Mutating a helical minibinder against a Streptomyces anti-sigma factor antagonist

The target is an anti-sigma factor antagonist from Streptomyces, or possibly one domain of it.

Target sequence: MTDVPATLHLTVHHPRPGLAIATVAGDMDTRTADTLRREASGIIEQGCPHLVLDLAQVGFCDSAGLSALIGLWHATQALGGALGLADVPDRLMRMLVLTGVDAVLPVHANAAEALTTMTHGPSTSTAAHGSITHPSAGDGSGEPTGV

Starting binder, 83 residues in three helices: VESPRERLREVWKNRDEGSEDFYEFQRAAMHALDEFFDEVDREEDLSEEERERREEEPEERYEEALEEFLERIERRRRRRRRR

Here is the predicted structure of the unmutated complex.
Amino acid sequence: MTDVPATLHLTVHHPRPGLAIATVAGDMDTRTADTLRREASGIIEQGCPHLVLDLAQVGFCDSAGLSALIGLWHATQALGGALGLADVPDRLMRMLVLTGVDAVLPVHANAAEALTTMTHGPSTSTAAHGSITHPSAGDGSGEPTGV
Amino acid sequence: VESPRERLREVWKNRDEGSEDFYEFQRAAMHALDEFFDEVDREEDLSEEERERREEEPEERYEEALEEFLERIERRRRRRRRR
């Protein structure tokens, strides 16, 4: 019966095998970072190396929260997956930009967009024909009727 | 040519977790980030006159701290290879 618990909880669903979307609710700070790290790492280790964190219900965040996200990113990379963020609060977005972490931690407008990108776009597609760049569009190849 | 953001990006993308320079950089970045937000959070308590008297914005101070650290690491690496 504490009136001011440091609270954070995750609501998880699995739209496809190997990928989870976790909605994070609460604060991401020194008091809650361990909970975030522990619960999200559990999802990753249980067979979901691709994780989306939907942060629409996150209130405050600080560098401890960011450190937890960096650790989770490393965990997904170690399993050949990826970590994506959705609905990032302005304060966290500023943290990502200031530290340069936004270059390795994709940010999406919402969880549906993150799911679409991680299902259709990223590294695995580029390894095969998914990287079919369309150079004809900009390179003057004349594809409409070209040879 | 490397922008400051591209330098920071390369640090994160290089996952040499055993590197002493990487761990030192990560700690320095988190410390500087904490100081930045402590200062930003205090801005809401400052009068307009007090803000105008400041010589440097918090973001500039943050970036200077990181750049000084990156230069120190690079200088240290150059000395090790100077043979």

The site lay mainly on helices, with the target's L66, I70, M95, L98, V101 and V104 offering hydrophobic surface and S63, R91 and R94 offering polar groups. All structures and effects described here came from computer predictions, not measurements. Each variant was made from the best design so far, the current lead, and compared with it. Mutations always refer to the binder.

1. F22Y changed a helix 2 phenylalanine that had no steady contact with the target. Carrying it, the binder was predicted to bind more readily. The new hydroxyl hydrogen-bonded to the target's H74, suggesting that a ring with a polar group suited this spot better than a wholly nonpolar one. This variant became the current lead.

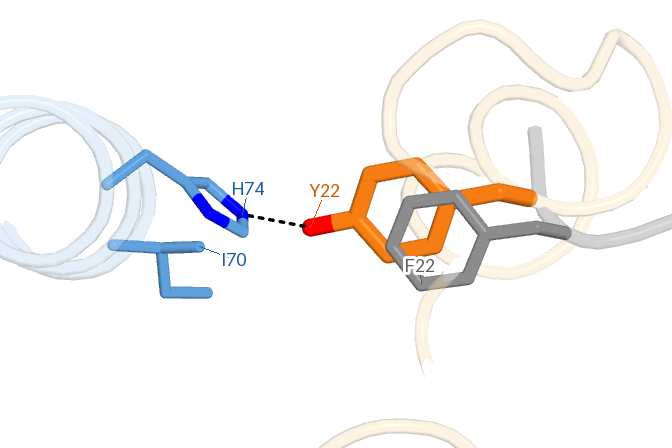
F22Y beside the target's I70 and H74, with the old side chain gray, the new one orange and target residues blue. The close-ups each come from a single predicted structure, whose polar contacts are dashed; only those that persist from model to model count as bonds in the text.

2. P58F replaced a helix 3 proline that made no lasting target contact. With it installed, the model indicated a superior binder. F58 packed against the target's L98 and the pose shifted. Among other changes, the binder's R5 gained a salt bridge to D102, while its E17 left H74. Covering L98 probably helped, as may removing a proline from a helix. P58F was carried forward.

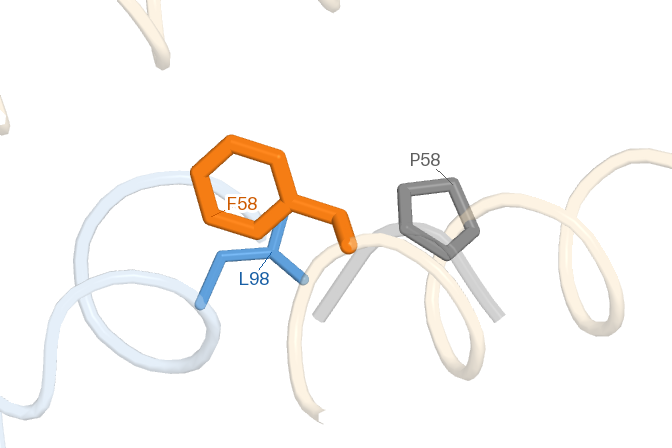
P58F near the target's L98, with the old binder laid onto the new pose.

3. D34L removed a helix 2 aspartate that hydrogen-bonded to the target's S63, including its backbone. After this mutation, the binder was expected to bind far more loosely, and no reliable pose emerged. Leucine's side chain cannot form hydrogen bonds, so it may have left S63 without a needed partner. The lead kept D34.

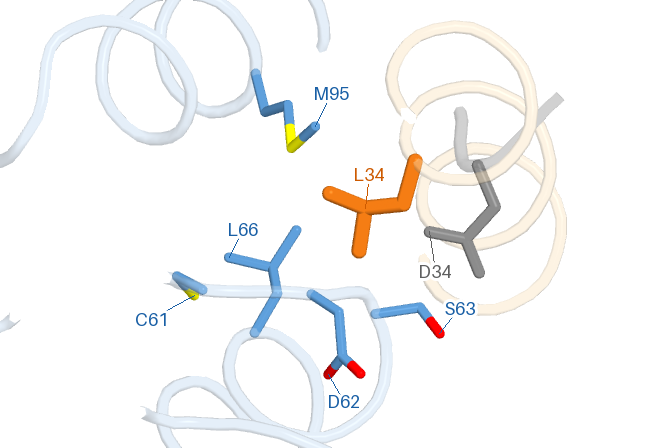
D34L with the target's C61, D62, S63, L66 and M95.

4. D34T put a small hydroxyl-bearing residue in place of the same S63-binding aspartate. When it was introduced, the modelled complex was weaker. T34 still hydrogen-bonded to S63, but the bond to the backbone was gone. A hydroxyl was apparently an incomplete substitute for a carboxylate, and the mutation was dropped.

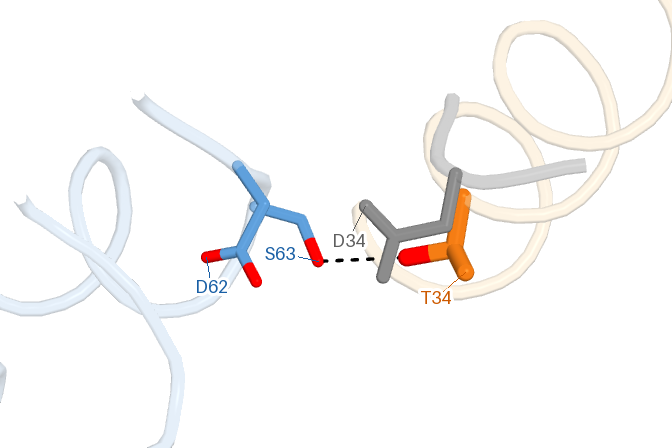
D34T beside the target's D62 and S63.

5. L33V shortened a helix 2 leucine that lay against the target's M95, L98 and T99. The short version: probably worse predicted binding, though with some doubt. V33 touched S63 and M95 but no longer reached L98 or T99. Valine may have been too short to fill this hydrophobic patch, even though the binder's Q26 and M30 picked up contacts with S67. L33 stayed.

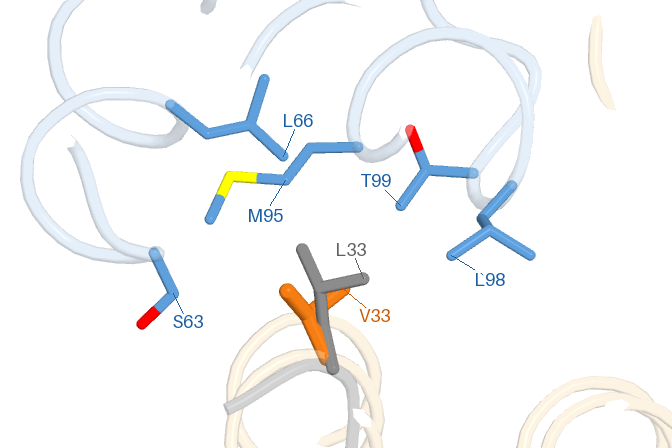
L33V among the target's S63, L66, M95, L98 and T99.

6. D34M exchanged the aspartate bonded to the target's S63 for a long, flexible side chain. The binder was now predicted to bind far less readily, and the model could not place it with confidence. As with leucine, a nonpolar residue seemed a poor match for this polar spot. The lead was unchanged.

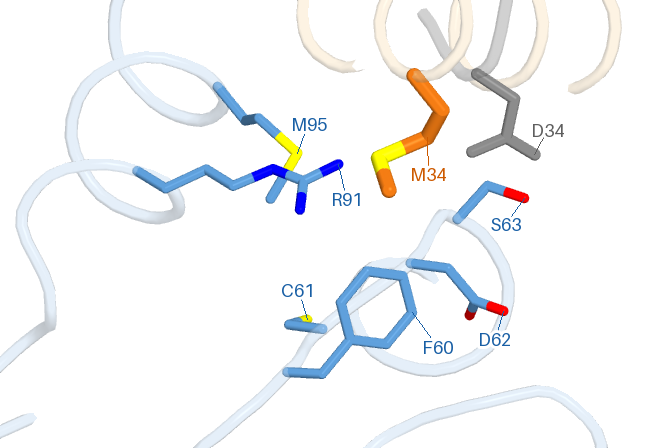
D34M with the target's F60, C61, D62, S63, R91 and M95.

7. L8G removed a helix 1 side chain that rested on the target's G100. With glycine installed, the design was computed to be a superior binder. G8 only grazed T99, but the binder's K13 took over from R9 in packing on V104, and Y22 regained an H74 hydrogen bond that had lapsed. Some other contacts were lost, including the bond from D34 to the S63 backbone. Glycine usually destabilizes helices, so the gain may have come from letting helix 1 settle differently against the target's loop. This variant became the current lead.

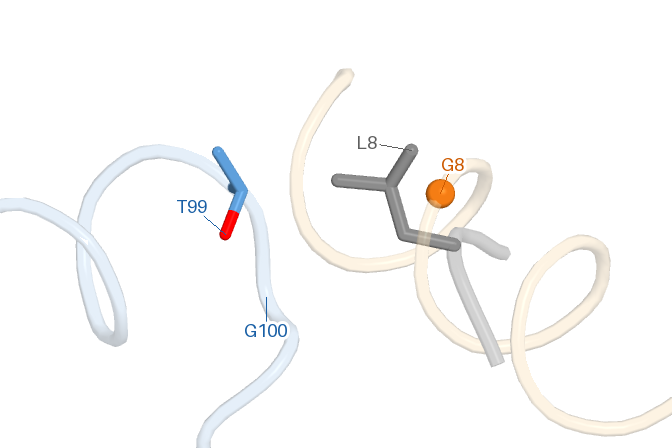
L8G near the target's T99 and G100.

8. A32L enlarged a helix 2 alanine that had no steady target contact. After this mutation, the binder was expected to bind more loosely. L32 did not engage the target either, so the contacts did not explain the loss. The lead retained alanine.

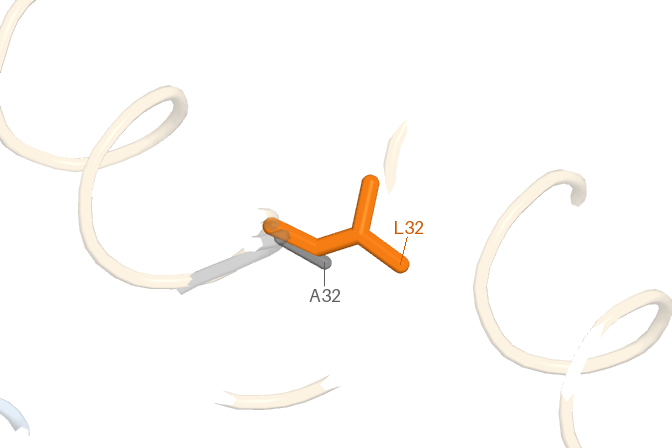
A32L, with no target residue close enough to be drawn.

9. R76Y replaced a helix 3 arginine that lay away from the interface. When it was introduced, the predicted strength of the complex was essentially no different. Y76 also stayed clear of the target, which probably explains the indifference. It was not adopted.

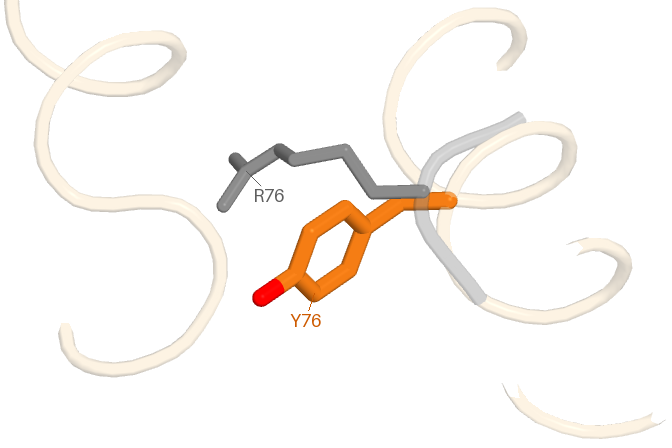
R76Y, with no target residue near enough to show.

10. F58Q swapped the ring packed on the target's L98 for a polar amide. In short, predicted binding was worse. Q58 made no steady target contact, supporting the idea that the ring itself mattered, beyond the removal of proline. F58 was kept.

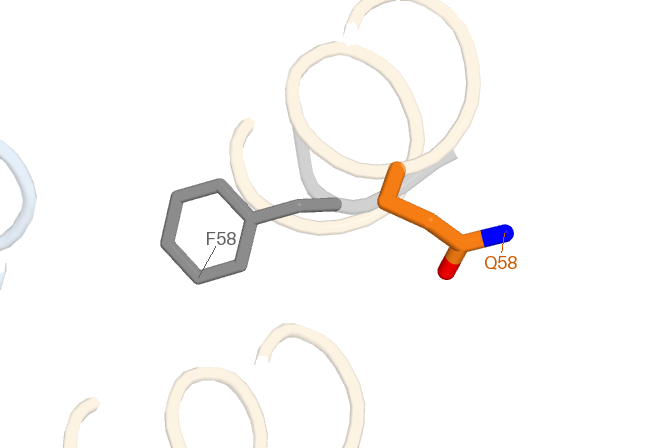
F58Q, with the old binder laid onto the new pose and no target residue close enough to be drawn.

11. F37L trimmed a helix 2 ring that packed against the target's R91, R94 and M95. The binder was now predicted to bind far less readily. L37 kept R91 and M95 but lost R94. Elsewhere, the binder's D34 came close to the like-charged D62, and Y22 lost its bond to H74. A broad aromatic face probably suited the methionine and the long arginine side chains better than leucine did. The mutation was discarded.

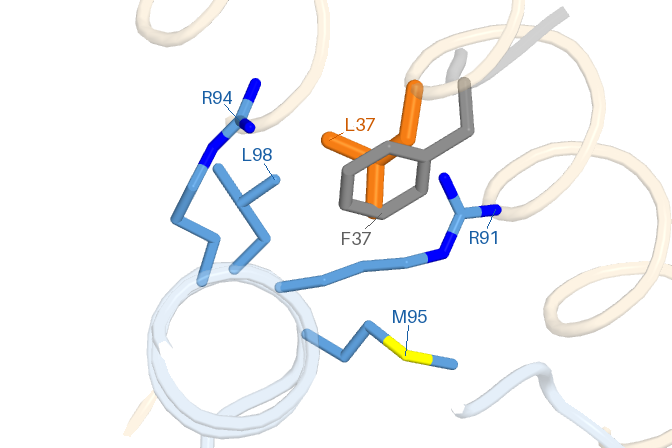
F37L among the target's R91, R94, M95 and L98.

12. D34N kept the shape of the aspartate bonded to the target's S63 but removed its charge. With it installed, the model pointed to a far inferior binder. The pose shifted, and N34 left S63 to pack on F60 and hydrogen-bond to R91 and the C61 backbone. The binder's W12 lost its contact with I70 and its bond to the T99 backbone. The carboxylate may therefore have helped hold the whole binder in register. D34 remained.

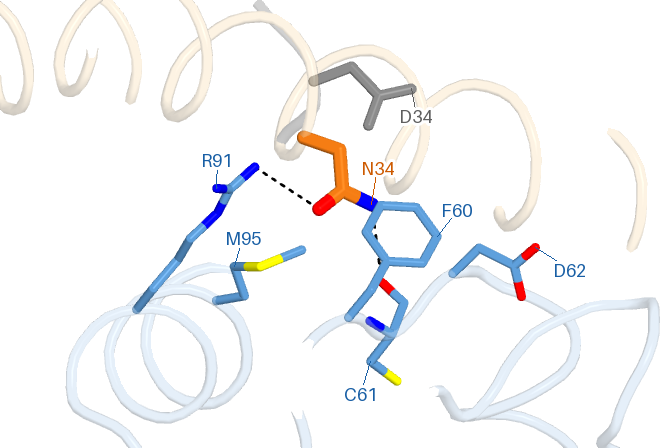
D34N with the target's F60, C61, D62, R91 and M95, the old binder laid onto the new pose.

13. E55F replaced a helix 3 glutamate that had no lasting target contact. After this mutation, the binder was expected to bind more loosely. F55 packed on the target's R94, but the pose moved: the binder's K13 left V104, Y22 lost its bond to H74, and D34 approached D62. The added contact apparently cost more than it brought, and it was not kept.

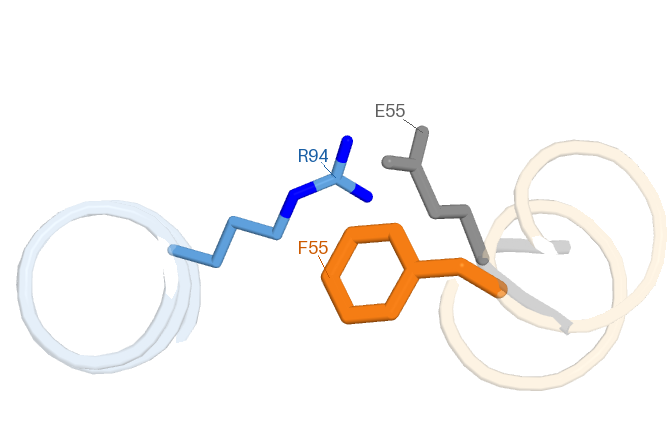
E55F beside the target's R94, with the old binder laid onto the new pose.

14. F58I exchanged the ring on the target's L98 for a branched aliphatic side chain. When it was introduced, the modelled complex was far weaker. I58 had no steady target contact, and although the binder's Y62 moved onto L98, its F37 lost R94. Hydrophobicity alone seemed insufficient, since of the residues tried here only phenylalanine reached L98. It stayed in the lead.

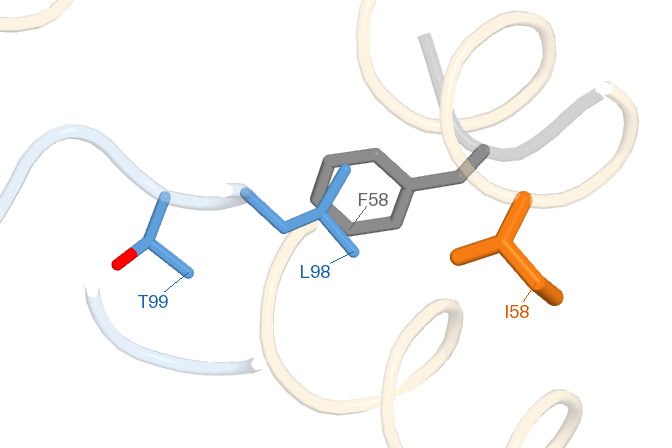
F58I near the target's L98 and T99.

15. D34L was tried again, now in the lead containing G8, where the aspartate still hydrogen-bonded to the target's S63. The short version: worse predicted binding. This time a pose formed, but L34 only brushed S63. The penalty was smaller than before, suggesting that its size depended on the surrounding design. Aspartate was retained.

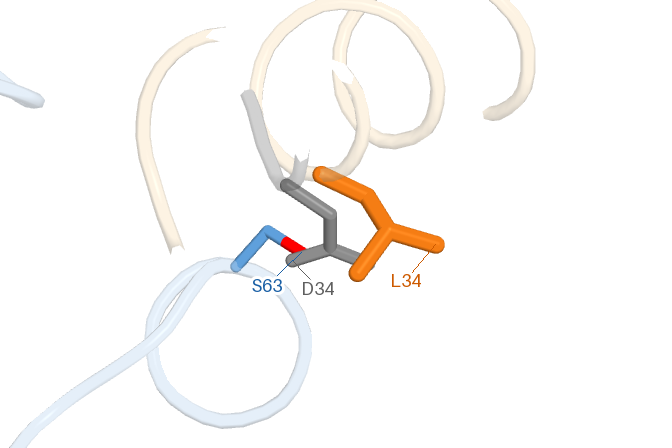
D34L beside the target's S63.

16. K13G removed a helix 1 lysine that packed on the target's V104. The binder was now predicted to bind less readily. G13 made only glancing contact with W73, H74 and V104. The binder's R9 returned to V104, and Y22 lost its bond to H74. Unlike the leucine at position 8, this side chain seemed to provide useful packing, and it may also have steadied the helix. K13 was kept.

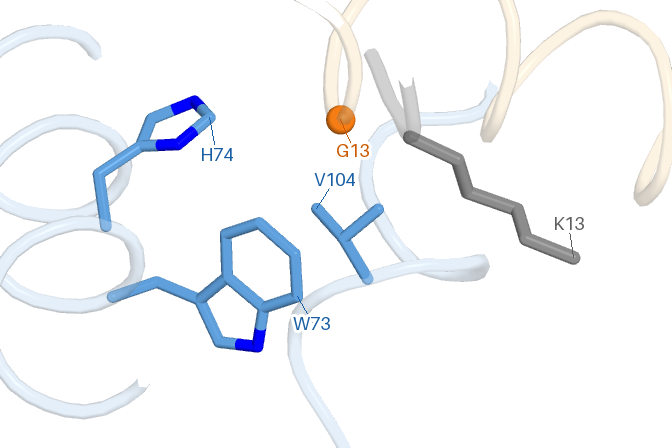
K13G near the target's W73, H74 and V104.

17. Y22H replaced the tyrosine hydrogen-bonded to the target's H74 with a smaller polar ring. With it installed, the design was computed to be a roughly equivalent binder. H22 made no steady target contact, so the hydrogen bond was apparently dispensable in this lead and may not fully explain the earlier gain from F22Y. The lead kept tyrosine.

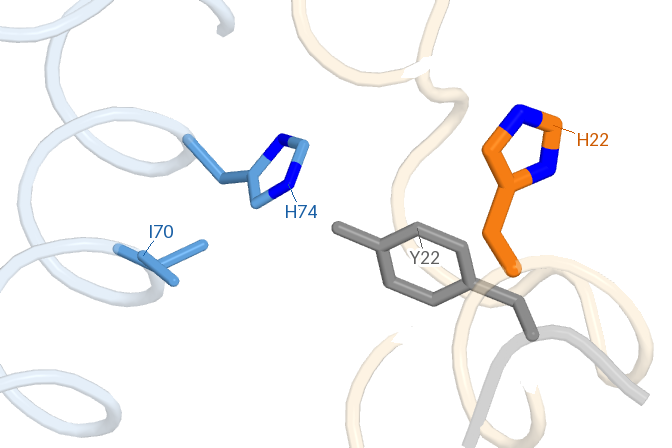
Y22H beside the target's I70 and H74.

The best design overall was variant 7, which combined F22Y, P58F and L8G. It was predicted to bind far better than the starting design, with a confidently modelled interface.

Final sequence: VESPRERGREVWKNRDEGSEDYYEFQRAAMHALDEFFDEVDREEDLSEEERERREEEFEERYEEALEEFLERIERRRRRRRRR

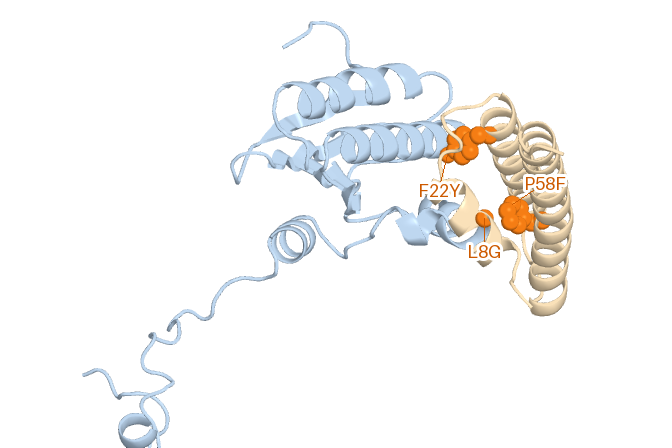
The final complex, with the target pale blue, the binder pale orange and the side chains that differ from the start as orange spheres.

For this target, the predictions favored hydrophobic packing around M95 and L98, supported by a few well-placed polar groups. On the binder, that meant phenylalanine at 37 against R91, R94 and M95, phenylalanine at 58 against L98, and probably leucine at 33. Position 34 favored aspartate facing S63 over every alternative tried. In helix 1, glycine was preferred to leucine at 8, while lysine at 13 covered V104. Position 22, near H74, accepted either tyrosine or histidine.

Other binder residues contributed contacts but were never mutated, so their importance remained untested. They included W12 on the target's I70, V101 and V104, D41 in a salt bridge with R91, and Y62 bonded to the T99 backbone.

The predictions argued against neutralizing D34, shrinking the rings at 37 and 58, stripping the side chain from 13, or adding hydrophobic bulk at 32 or 55. A new contact was no guarantee of stronger predicted binding, particularly when it displaced contacts already in place.